# Refining an antibody Fv against holo-[acyl-carrier-protein] synthase

The target, holo-[acyl-carrier-protein] synthase from an Acidimicrobiaceae bacterium: MSTRSSILFKVVSIRTGIDILEVHRMRESILRTPNLRERLFFESEISFAYARANPYGALAARFCAKEAAMKALGKGMRGARFREIEVIRLPTGEPTLRFFGGAKETFLELGVVSLSVSMSHSETIASALCAFVIDEEVTPRS

The starting antibody Fv: VH: QVQLQESGPGLVAPSQSLSITCTVSGFSLTISDVNWVRQPPGKGLEWLGMISNSGKTYYNSALKSRLSISKDNSKSQVFLKMNSLHTDDTARYYCARAVFLVIKYWGQGTTVTVSS VL: DIVLTQSPASLSASVGETVTITCRASGNVDGFLAWYQQKQGKSPQLLVYYADSLADGVPSRFSGSGSGTQYSLKINSLQPDDFGSYYCQHSYGLWTFGGGTKLEIK

This is the structural model for those sequences.
Amino acid sequence: MSTRSSILFKVVSIRTGIDILEVHRMRESILRTPNLRERLFFESEISFAYARANPYGALAARFCAKEAAMKALGKGMRGARFREIEVIRLPTGEPTLRFFGGAKETFLELGVVSLSVSMSHSETIASALCAFVIDEEVTPRS
Amino acid sequence: QVQLQESGPGLVAPSQSLSITCTVSGFSLTISDVNWVRQPPGKGLEWLGMISNSGKTYYNSALKSRLSISKDNSKSQVFLKMNSLHTDDTARYYCARAVFLVIKYWGQGTTVTVSS
Amino acid sequence: DIVLTQSPASLSASVGETVTITCRASGNVDGFLAWYQQKQGKSPQLLVYYADSLADGVPSRFSGSGSGTQYSLKINSLQPDDFGSYYCQHSYGLWTFGGGTKLEIK
Repeated sequence: MSTRSSILFKVVSIRTGIDILEVHRMRESILRTPNLRERLFFESEISFAYARANPYGALAARFCAKEAAMKALGKGMRGARFREIEVIRLPTGEPTLRFFGGAKETFLELGVVSLSVSMSHSETIASALCAFVIDEEVTPRS
Repeated sequence: QVQLQESGPGLVAPSQSLSITCTVSGFSLTISDVNWVRQPPGKGLEWLGMISNSGKTYYNSALKSRLSISKDNSKSQVFLKMNSLHTDDTARYYCARAVFLVIKYWGQGTTVTVSS
Repeated sequence: DIVLTQSPASLSASVGETVTITCRASGNVDGFLAWYQQKQGKSPQLLVYYADSLADGVPSRFSGSGSGTQYSLKINSLQPDDFGSYYCQHSYGLWTFGGGTKLEIK
């Protein structure tokens, strides 16, 4: 018998986001709009992308990763919020995310215990998936 | 409530092997990484290694040849083994739960003395 | 492997003072840096994570800052309960702790 309905249960939940973008749209947008690249991406992300054979594929993939993360956070933000999420490549080669500002506040409030991000691109399409594993407390049905 | 508890041999002779068991509760080993950290008497903290939620292991590069970390998810246990002990391996040994790249929960630690 | 150099190694200060402990990394750790407090005879406890986020229950007189290779822990209005040892730790790649700072209250 639970005592007084004050017993808390730990529940694991998963929040996800996915995004897809045509690589040519990334290239066209960056070429058309002055400083868009710097408004969307950190210097680390730009440097990584331009060291690749397909820089716009790498940038599009990172755009998708940020959008996927925003969806997993539960935010439908545009533009300026892209600089609140940075795609980091660990020395192991694994991608991860670093958060700033409002995105960081939301991430911390969710109580994420594990984060996975995966990115891929071809010559024409980029995509990314973001998943958060969360420990939640659930009040039992009393 | 998250808890970690270390159980080890207390006293071990030099050149022998050390085995410590970390028993966890309040979380599943399938969702969190567990780290091993030691602290020699009067000295600082030294990261030994970890086992990830998926079972992948990472080790302090200076100790890698002597360390082995494993786990049994169904028993909620993580195991540390260290071979070829020296007297300077005398320390308090902790297991600790990491939550997305941060050690957040620590066991109380168990003291291991390496002495002839 | 990234090495963390903490300074000072020891520090004496009076109640009410503000102290700053620094942690320098031999390579960029991208803000994946935490601070721990360890009181005599106790396990370490998390104070700050992701460079500048306070752990639950930590008083606001503690603050973390820094980026890249340079990080700091600041304690405003030092209280008697703050004495003990402080460690920085990074989680970028293989994990490492700084050498520690022992804070003694005069």

The site combined a helix bearing K104, F107 and L108, strands bearing V12, I88, V113 and D135, and a loop at P91. Binder residues are marked HC (heavy chain) or LC (light chain) and numbered sequentially along each chain; unmarked residues are the target's. Nothing here was made or tested, and all structures and binding effects were computed. Each variant was built on and compared with the reference, the best design up to that point.

## The heavy chain and the target's strands

The first variant changed I to L at HC position 31 and N to S at HC position 53. HC I31 had nestled against V12, V113, V133 and D135, while HC N53 grazed S114. Scoring the pair suggested much poorer binding, and the starting design remained the reference. No reliable complex emerged. Leucine branches farther from the backbone than isoleucine and may have fitted the valines less well, though either substitution could have been responsible.

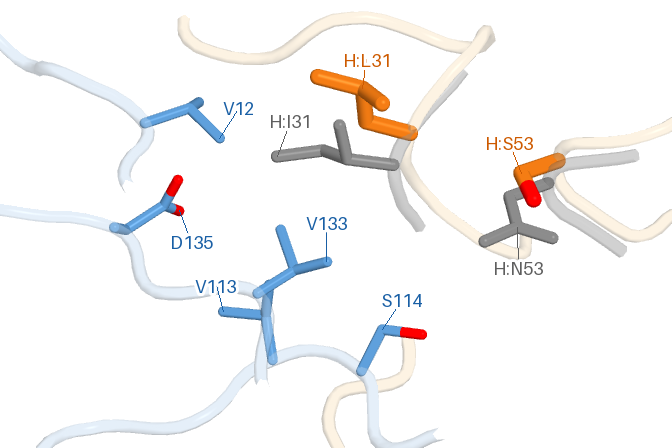
I to L at HC 31 and N to S at HC 53, overlaid on the reference pose near V12, V113, S114, V133 and D135, with old side chains gray, new ones orange and target residues blue. Only one of the repeated predictions is pictured each time, with dashes for its possible hydrogen bonds; the text goes by what most predictions agree on, which may be fewer bonds.

Next came R to T at HC position 97 and Y to F at LC position 92. HC R97 had formed a salt bridge with D135; LC Y92 had lain against L90 and P91 and hydrogen-bonded to the R89 backbone. Predicted binding was greatly weakened, and the pair was dropped. The model could not place this variant with confidence. Threonine, short and uncharged, could not have replaced the salt bridge.

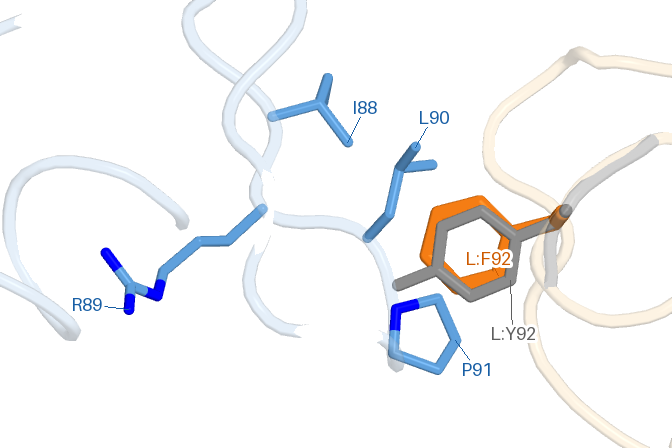
Y to F at LC 92, overlaid on the reference pose beside I88, R89, L90 and P91.

## The light chain around I88 and K104

Y to F at LC position 92 was then paired with S to T at LC position 53, where serine had hydrogen-bonded to K104. Together they improved predicted binding, and this variant became the reference. LC T53 kept the hydrogen bond. LC F92 lost the bond to R89 but touched I88 as well as L90 and P91. Since phenylalanine was tolerated here, removing HC R97 was the likelier cause of the previous loss.

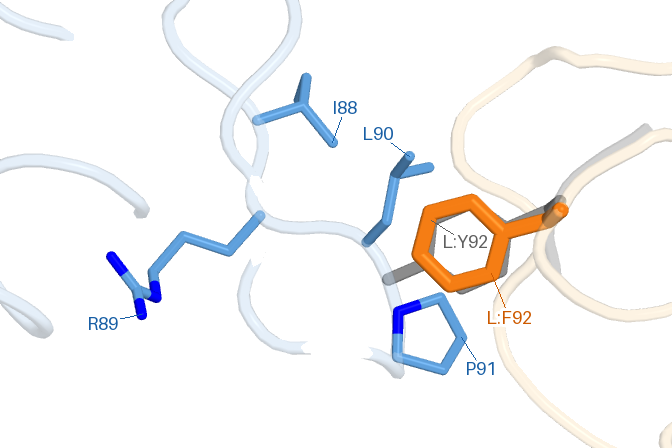
Y to F at LC 92, with I88, R89, L90 and P91.

The following variant changed D to Y at LC position 30 and F to H at LC position 92. LC D30 had touched I88 and bonded to R98 through its own backbone; LC F92 had spanned I88, L90 and P91. The complex was predicted to form more readily, and both substitutions were carried forward. LC Y30 kept the aspartate's contacts, while LC H92 let go of I88. A ring may have suited the nonpolar I88 better than a carboxylate, but the contacts alone did not explain the gain.

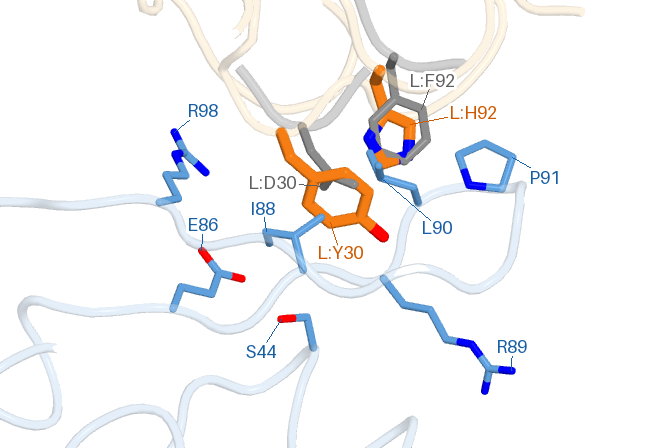
D to Y at LC 30 and F to H at LC 92, near I88, L90, P91 and R98.

## The heavy-chain loops and their neighbors

I to S at HC position 31 was combined with F to R at HC position 100. HC I31 had contacted V12, V133 and D135. HC F100 had rested on F107 and L115, with a backbone-to-backbone hydrogen bond to V113. Predicted binding deteriorated sharply, so the reference stood. The binding mode became uncertain, plausibly because both substitutions set polar groups against hydrophobic surfaces.

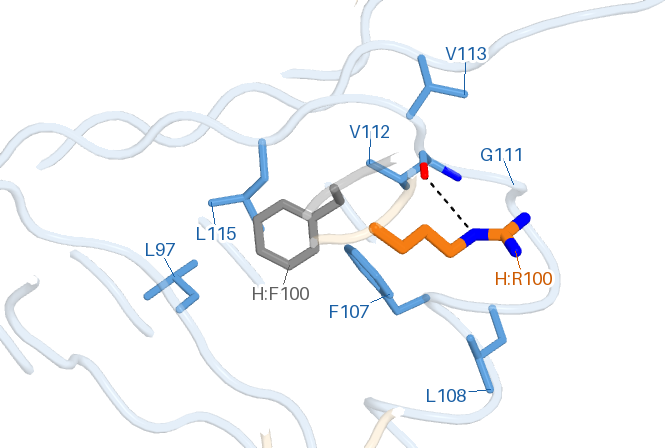
F to R at HC 100, near F107, L108, V113 and L115.

Another variant changed F to V at HC position 27, N to Y at HC position 53 and H to V at LC position 92. HC F27 had made no lasting contact, HC N53 had brushed S114, and LC H92 had touched L90 and P91. Scoring suggested far poorer binding, and none was kept. The new residues retained those contacts, and HC V27 grazed D135. Elsewhere, HC F100 gained S114 and HC I31 lost V133. These small shifts did not account for so large a drop.

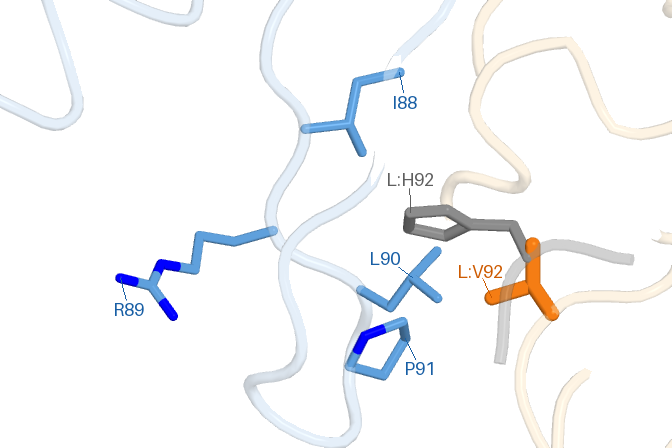
H to V at LC 92, with I88, R89, L90 and P91.

Y to R at HC position 105 came with G to R at LC position 31 and D to Y at LC position 56. HC Y105 had leaned on V138, LC G31 had skimmed R98, and LC D56 had no steady partner. The computed verdict was much weaker binding, leaving the reference in place. No dependable pose was found. An arginine beside R98 could have caused repulsion, and another may have suited V138 poorly.

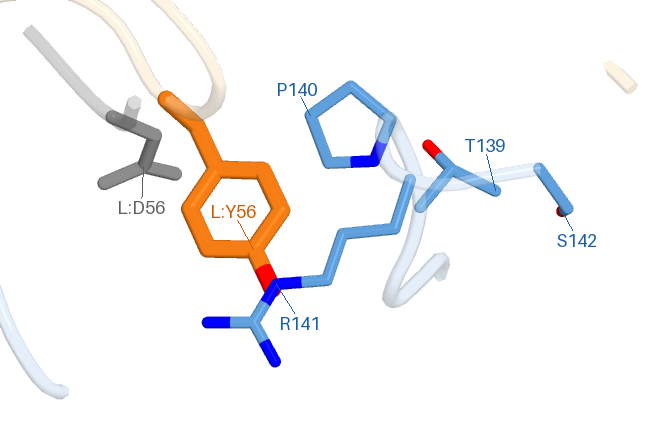
D to Y at LC 56, near T139, P140, R141 and S142.

F to R at HC position 100, replacing the ring against F107 and L115, was next paired with G to Y at LC position 93, which had only brushed L90 and P91. Introducing them severely impaired predicted binding, and both were discarded. The docking was again unresolved. Charge on a nonpolar patch was one likely cost, and lost glycine flexibility possibly another.

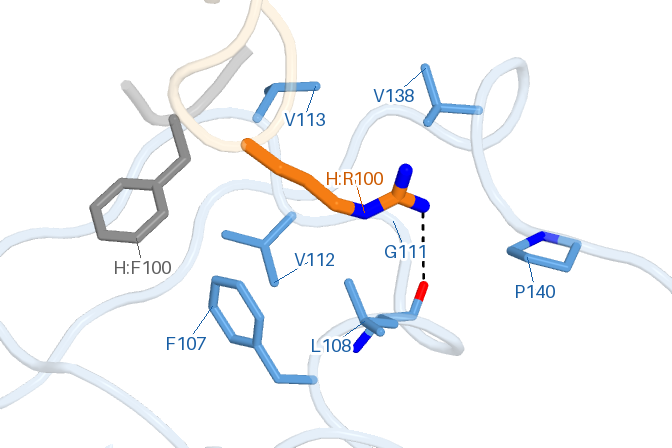
F to R at HC 100, near F107, L108, V112 and V113.

## The helix face and the rim

One variant changed V to I at HC position 99 and T to L at LC position 53. HC V99 had sat against V113; LC T53 had hydrogen-bonded to K104 and touched L108. The complex was expected to form far less readily, so the reference was retained. Its geometry could not be settled. Leucine lacked the hydroxyl that serine and threonine had offered K104, and isoleucine may have crowded V113.

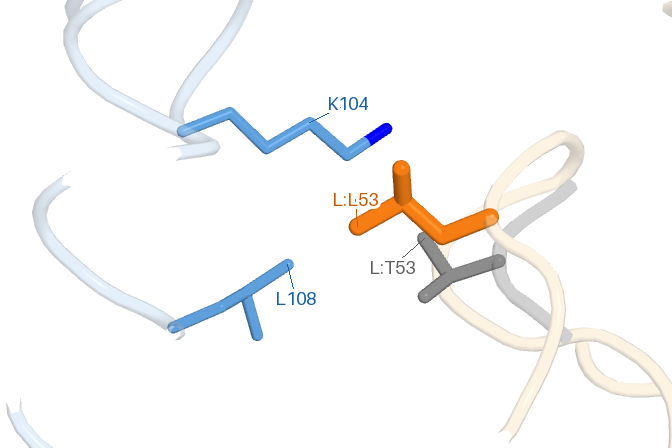
T to L at LC 53, with K104 and L108.

F to R at HC position 100 was also tried with K to Y at HC position 104 and G to S at LC position 93. Besides the phenylalanine's hold on F107 and L115, HC K104 had grazed V138, and LC G93 had grazed L90 and P91. Modelled binding fell steeply, and the set was rejected. No convincing complex remained. HC R100 had now accompanied large losses with different partners, which implicated it without isolating it.

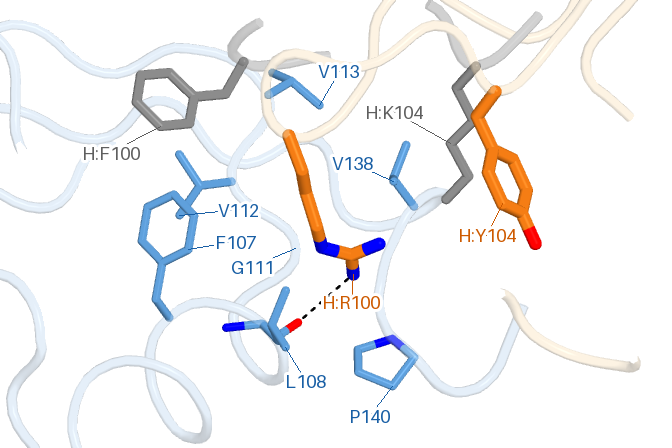
F to R at HC 100 and K to Y at HC 104, near F107, V113, V138 and P140.

Then came G to A at HC position 26, Y to S at LC position 49 and G to R at LC position 93. HC G26 had no regular contact, LC Y49 had covered L108, and LC G93 had lightly touched L90 and P91. Scoring pointed to much poorer binding, and the reference held. The pose was unreliable. Serine probably left L108 uncovered, and LC 93 may have had little room for a side chain.

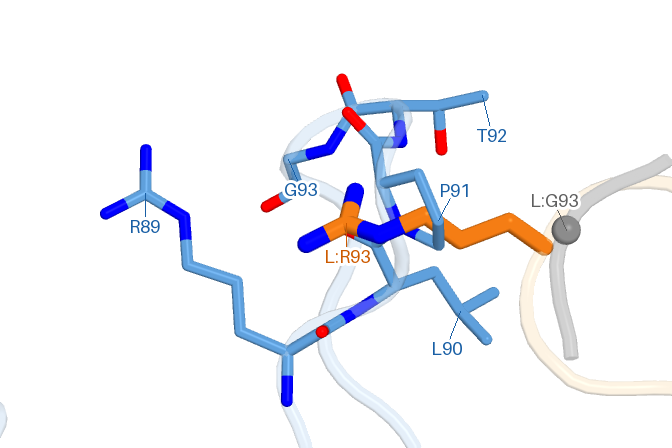
G to R at LC 93, overlaid on the reference pose near R89, L90 and P91.

G to W at HC position 26 and D to L at LC position 56 replaced residues with no persistent target contact. Predicted binding was about unchanged, and neither was adopted. HC W26 bonded to K10 through its backbone, and LC L56 met R141. These peripheral contacts apparently added little on balance.

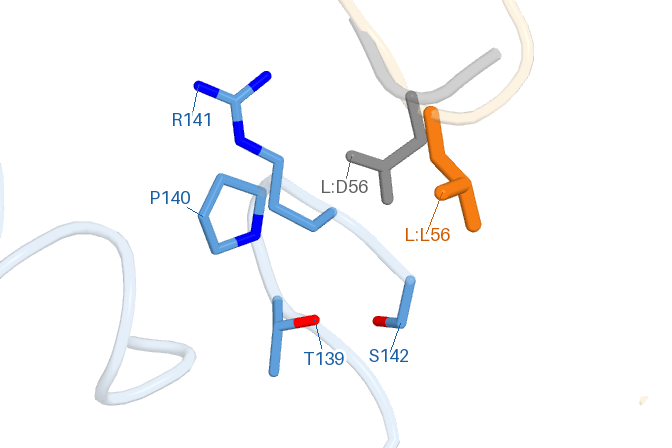
D to L at LC 56, near T139, P140, R141 and S142.

The next variant changed R to L at HC position 97, G to F at LC position 31 and T to Y at LC position 53. The old residues had, respectively, paired with D135, skimmed R98, and engaged K104 and L108. Together the substitutions greatly impaired predicted binding and were dropped. The model found no trustworthy arrangement. The salt bridge was again impossible, and the added rings may have crowded the interface.

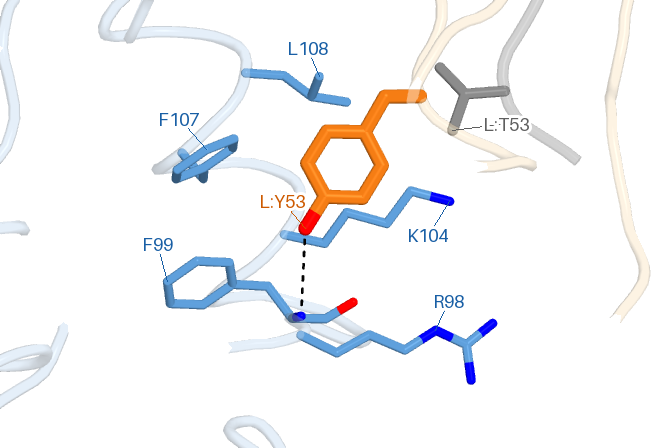
T to Y at LC 53, near R98, K104, F107 and L108.

S to A at HC position 28, which had no steady contact, accompanied Y to F at LC position 49, which had covered L108. The complex was predicted to form about as readily, and the reference stayed. HC A28 remained uninvolved and LC F49 still covered L108, suggesting that the tyrosine's hydroxyl was dispensable.

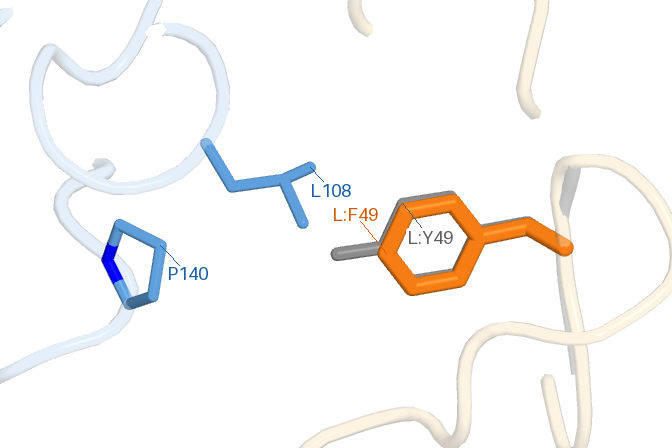
Y to F at LC 49, with L108 and P140.

## The first heavy-chain loop and the I88 to P91 stretch

G to W at HC position 26 returned with F to W at HC position 27 and H to Y at LC position 92. Neither HC residue had held a steady contact; LC H92 had touched L90 and P91. Predicted binding improved, making this the reference. HC W26 bonded to K10 through its backbone, and HC W27 brushed K10 and D135. The restored LC Y92 combined contact with I88, L90 and P91 with the hydrogen bond to the R89 backbone. That combination plausibly helped, though the tryptophans may have shared the credit.

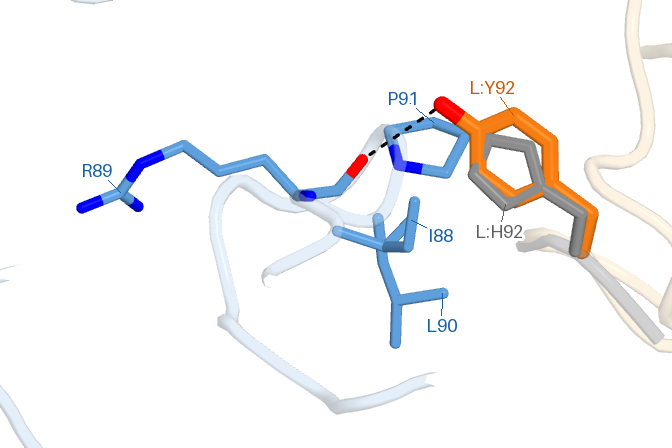
H to Y at LC 92, with I88, R89, L90 and P91.

F to I at LC position 32 was paired with Y to W at LC position 92. LC F32 had lain against I88 and T96, and LC Y92 along I88 to P91. Scoring suggested far poorer binding, and both were set aside. No clear pose resulted. Isoleucine removed a flat face from I88, while tryptophan may have been too bulky to bond to R89 as tyrosine had.

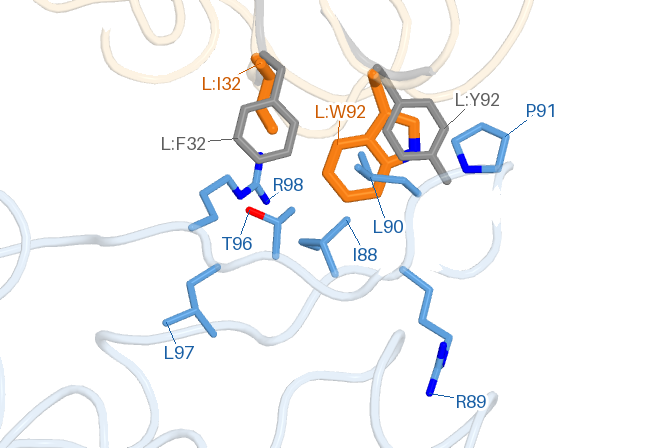
F to I at LC 32 and Y to W at LC 92, overlaid on the reference pose near I88, R89, P91 and T96.

A further variant changed I to E at HC position 31, F to W at HC position 100 and F to G at LC position 32. These residues had covered, in turn, the valines beside D135, the F107 and L115 patch, and I88 and T96. Predicted binding was greatly weakened, and the reference was kept. The complex could not be modelled reliably. Glutamate could have repelled D135, tryptophan overfilled its patch, or glycine left a gap.

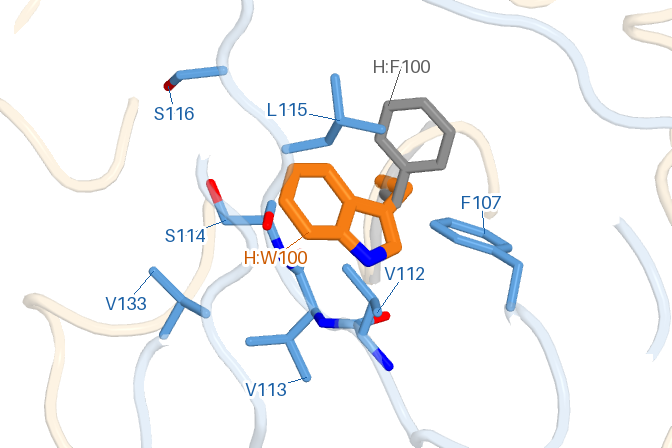
F to W at HC 100, overlaid on the reference pose near F107, V113, L115 and V133.

## What the target wanted

The best design overall carried HC W26, HC W27, LC Y30 and LC T53, with LC 92 back at tyrosine. It had a confidently modelled interface and was predicted to bind far better than the start.

Its sequence: VH: QVQLQESGPGLVAPSQSLSITCTVSWWSLTISDVNWVRQPPGKGLEWLGMISNSGKTYYNSALKSRLSISKDNSKSQVFLKMNSLHTDDTARYYCARAVFLVIKYWGQGTTVTVSS VL: DIVLTQSPASLSASVGETVTITCRASGNVYGFLAWYQQKQGKSPQLLVYYADTLADGVPSRFSGSGSGTQYSLKINSLQPDDFGSYYCQHSYGLWTFGGGTKLEIK

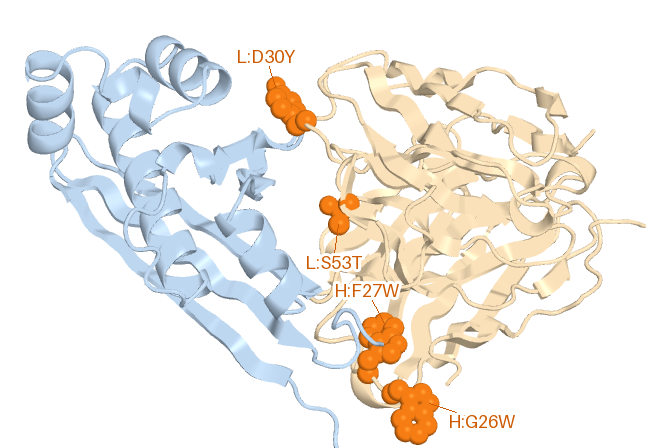
The whole final complex, with the target pale blue, the binder pale orange and side chains that differ from the start as orange spheres.

Because substitutions came in groups, single-position lessons remained inferences. The predictions favored a hydrophobic core: HC I31 against V12, V113 and V133, HC V99 against V113, and HC F100 against F107 and L115. They favored rings at LC 30, 32 and 92 around I88, with tyrosine at LC 92 also reaching the R89 backbone, and tyrosine or phenylalanine at LC 49 over L108.

The favored polar partners were HC R97 for D135, and LC D52 plus a small hydroxyl side chain at LC 53 for K104. In the final model, HC N53 also hydrogen-bonded to S114, and HC K56 formed a salt bridge with E94.

The predictions argued against putting charge in the core, reshaping its side chains, removing HC R97, adding bulk at LC 53, or replacing the glycines at LC 31 and 93. Rim positions such as HC 26 and 28 appeared more forgiving.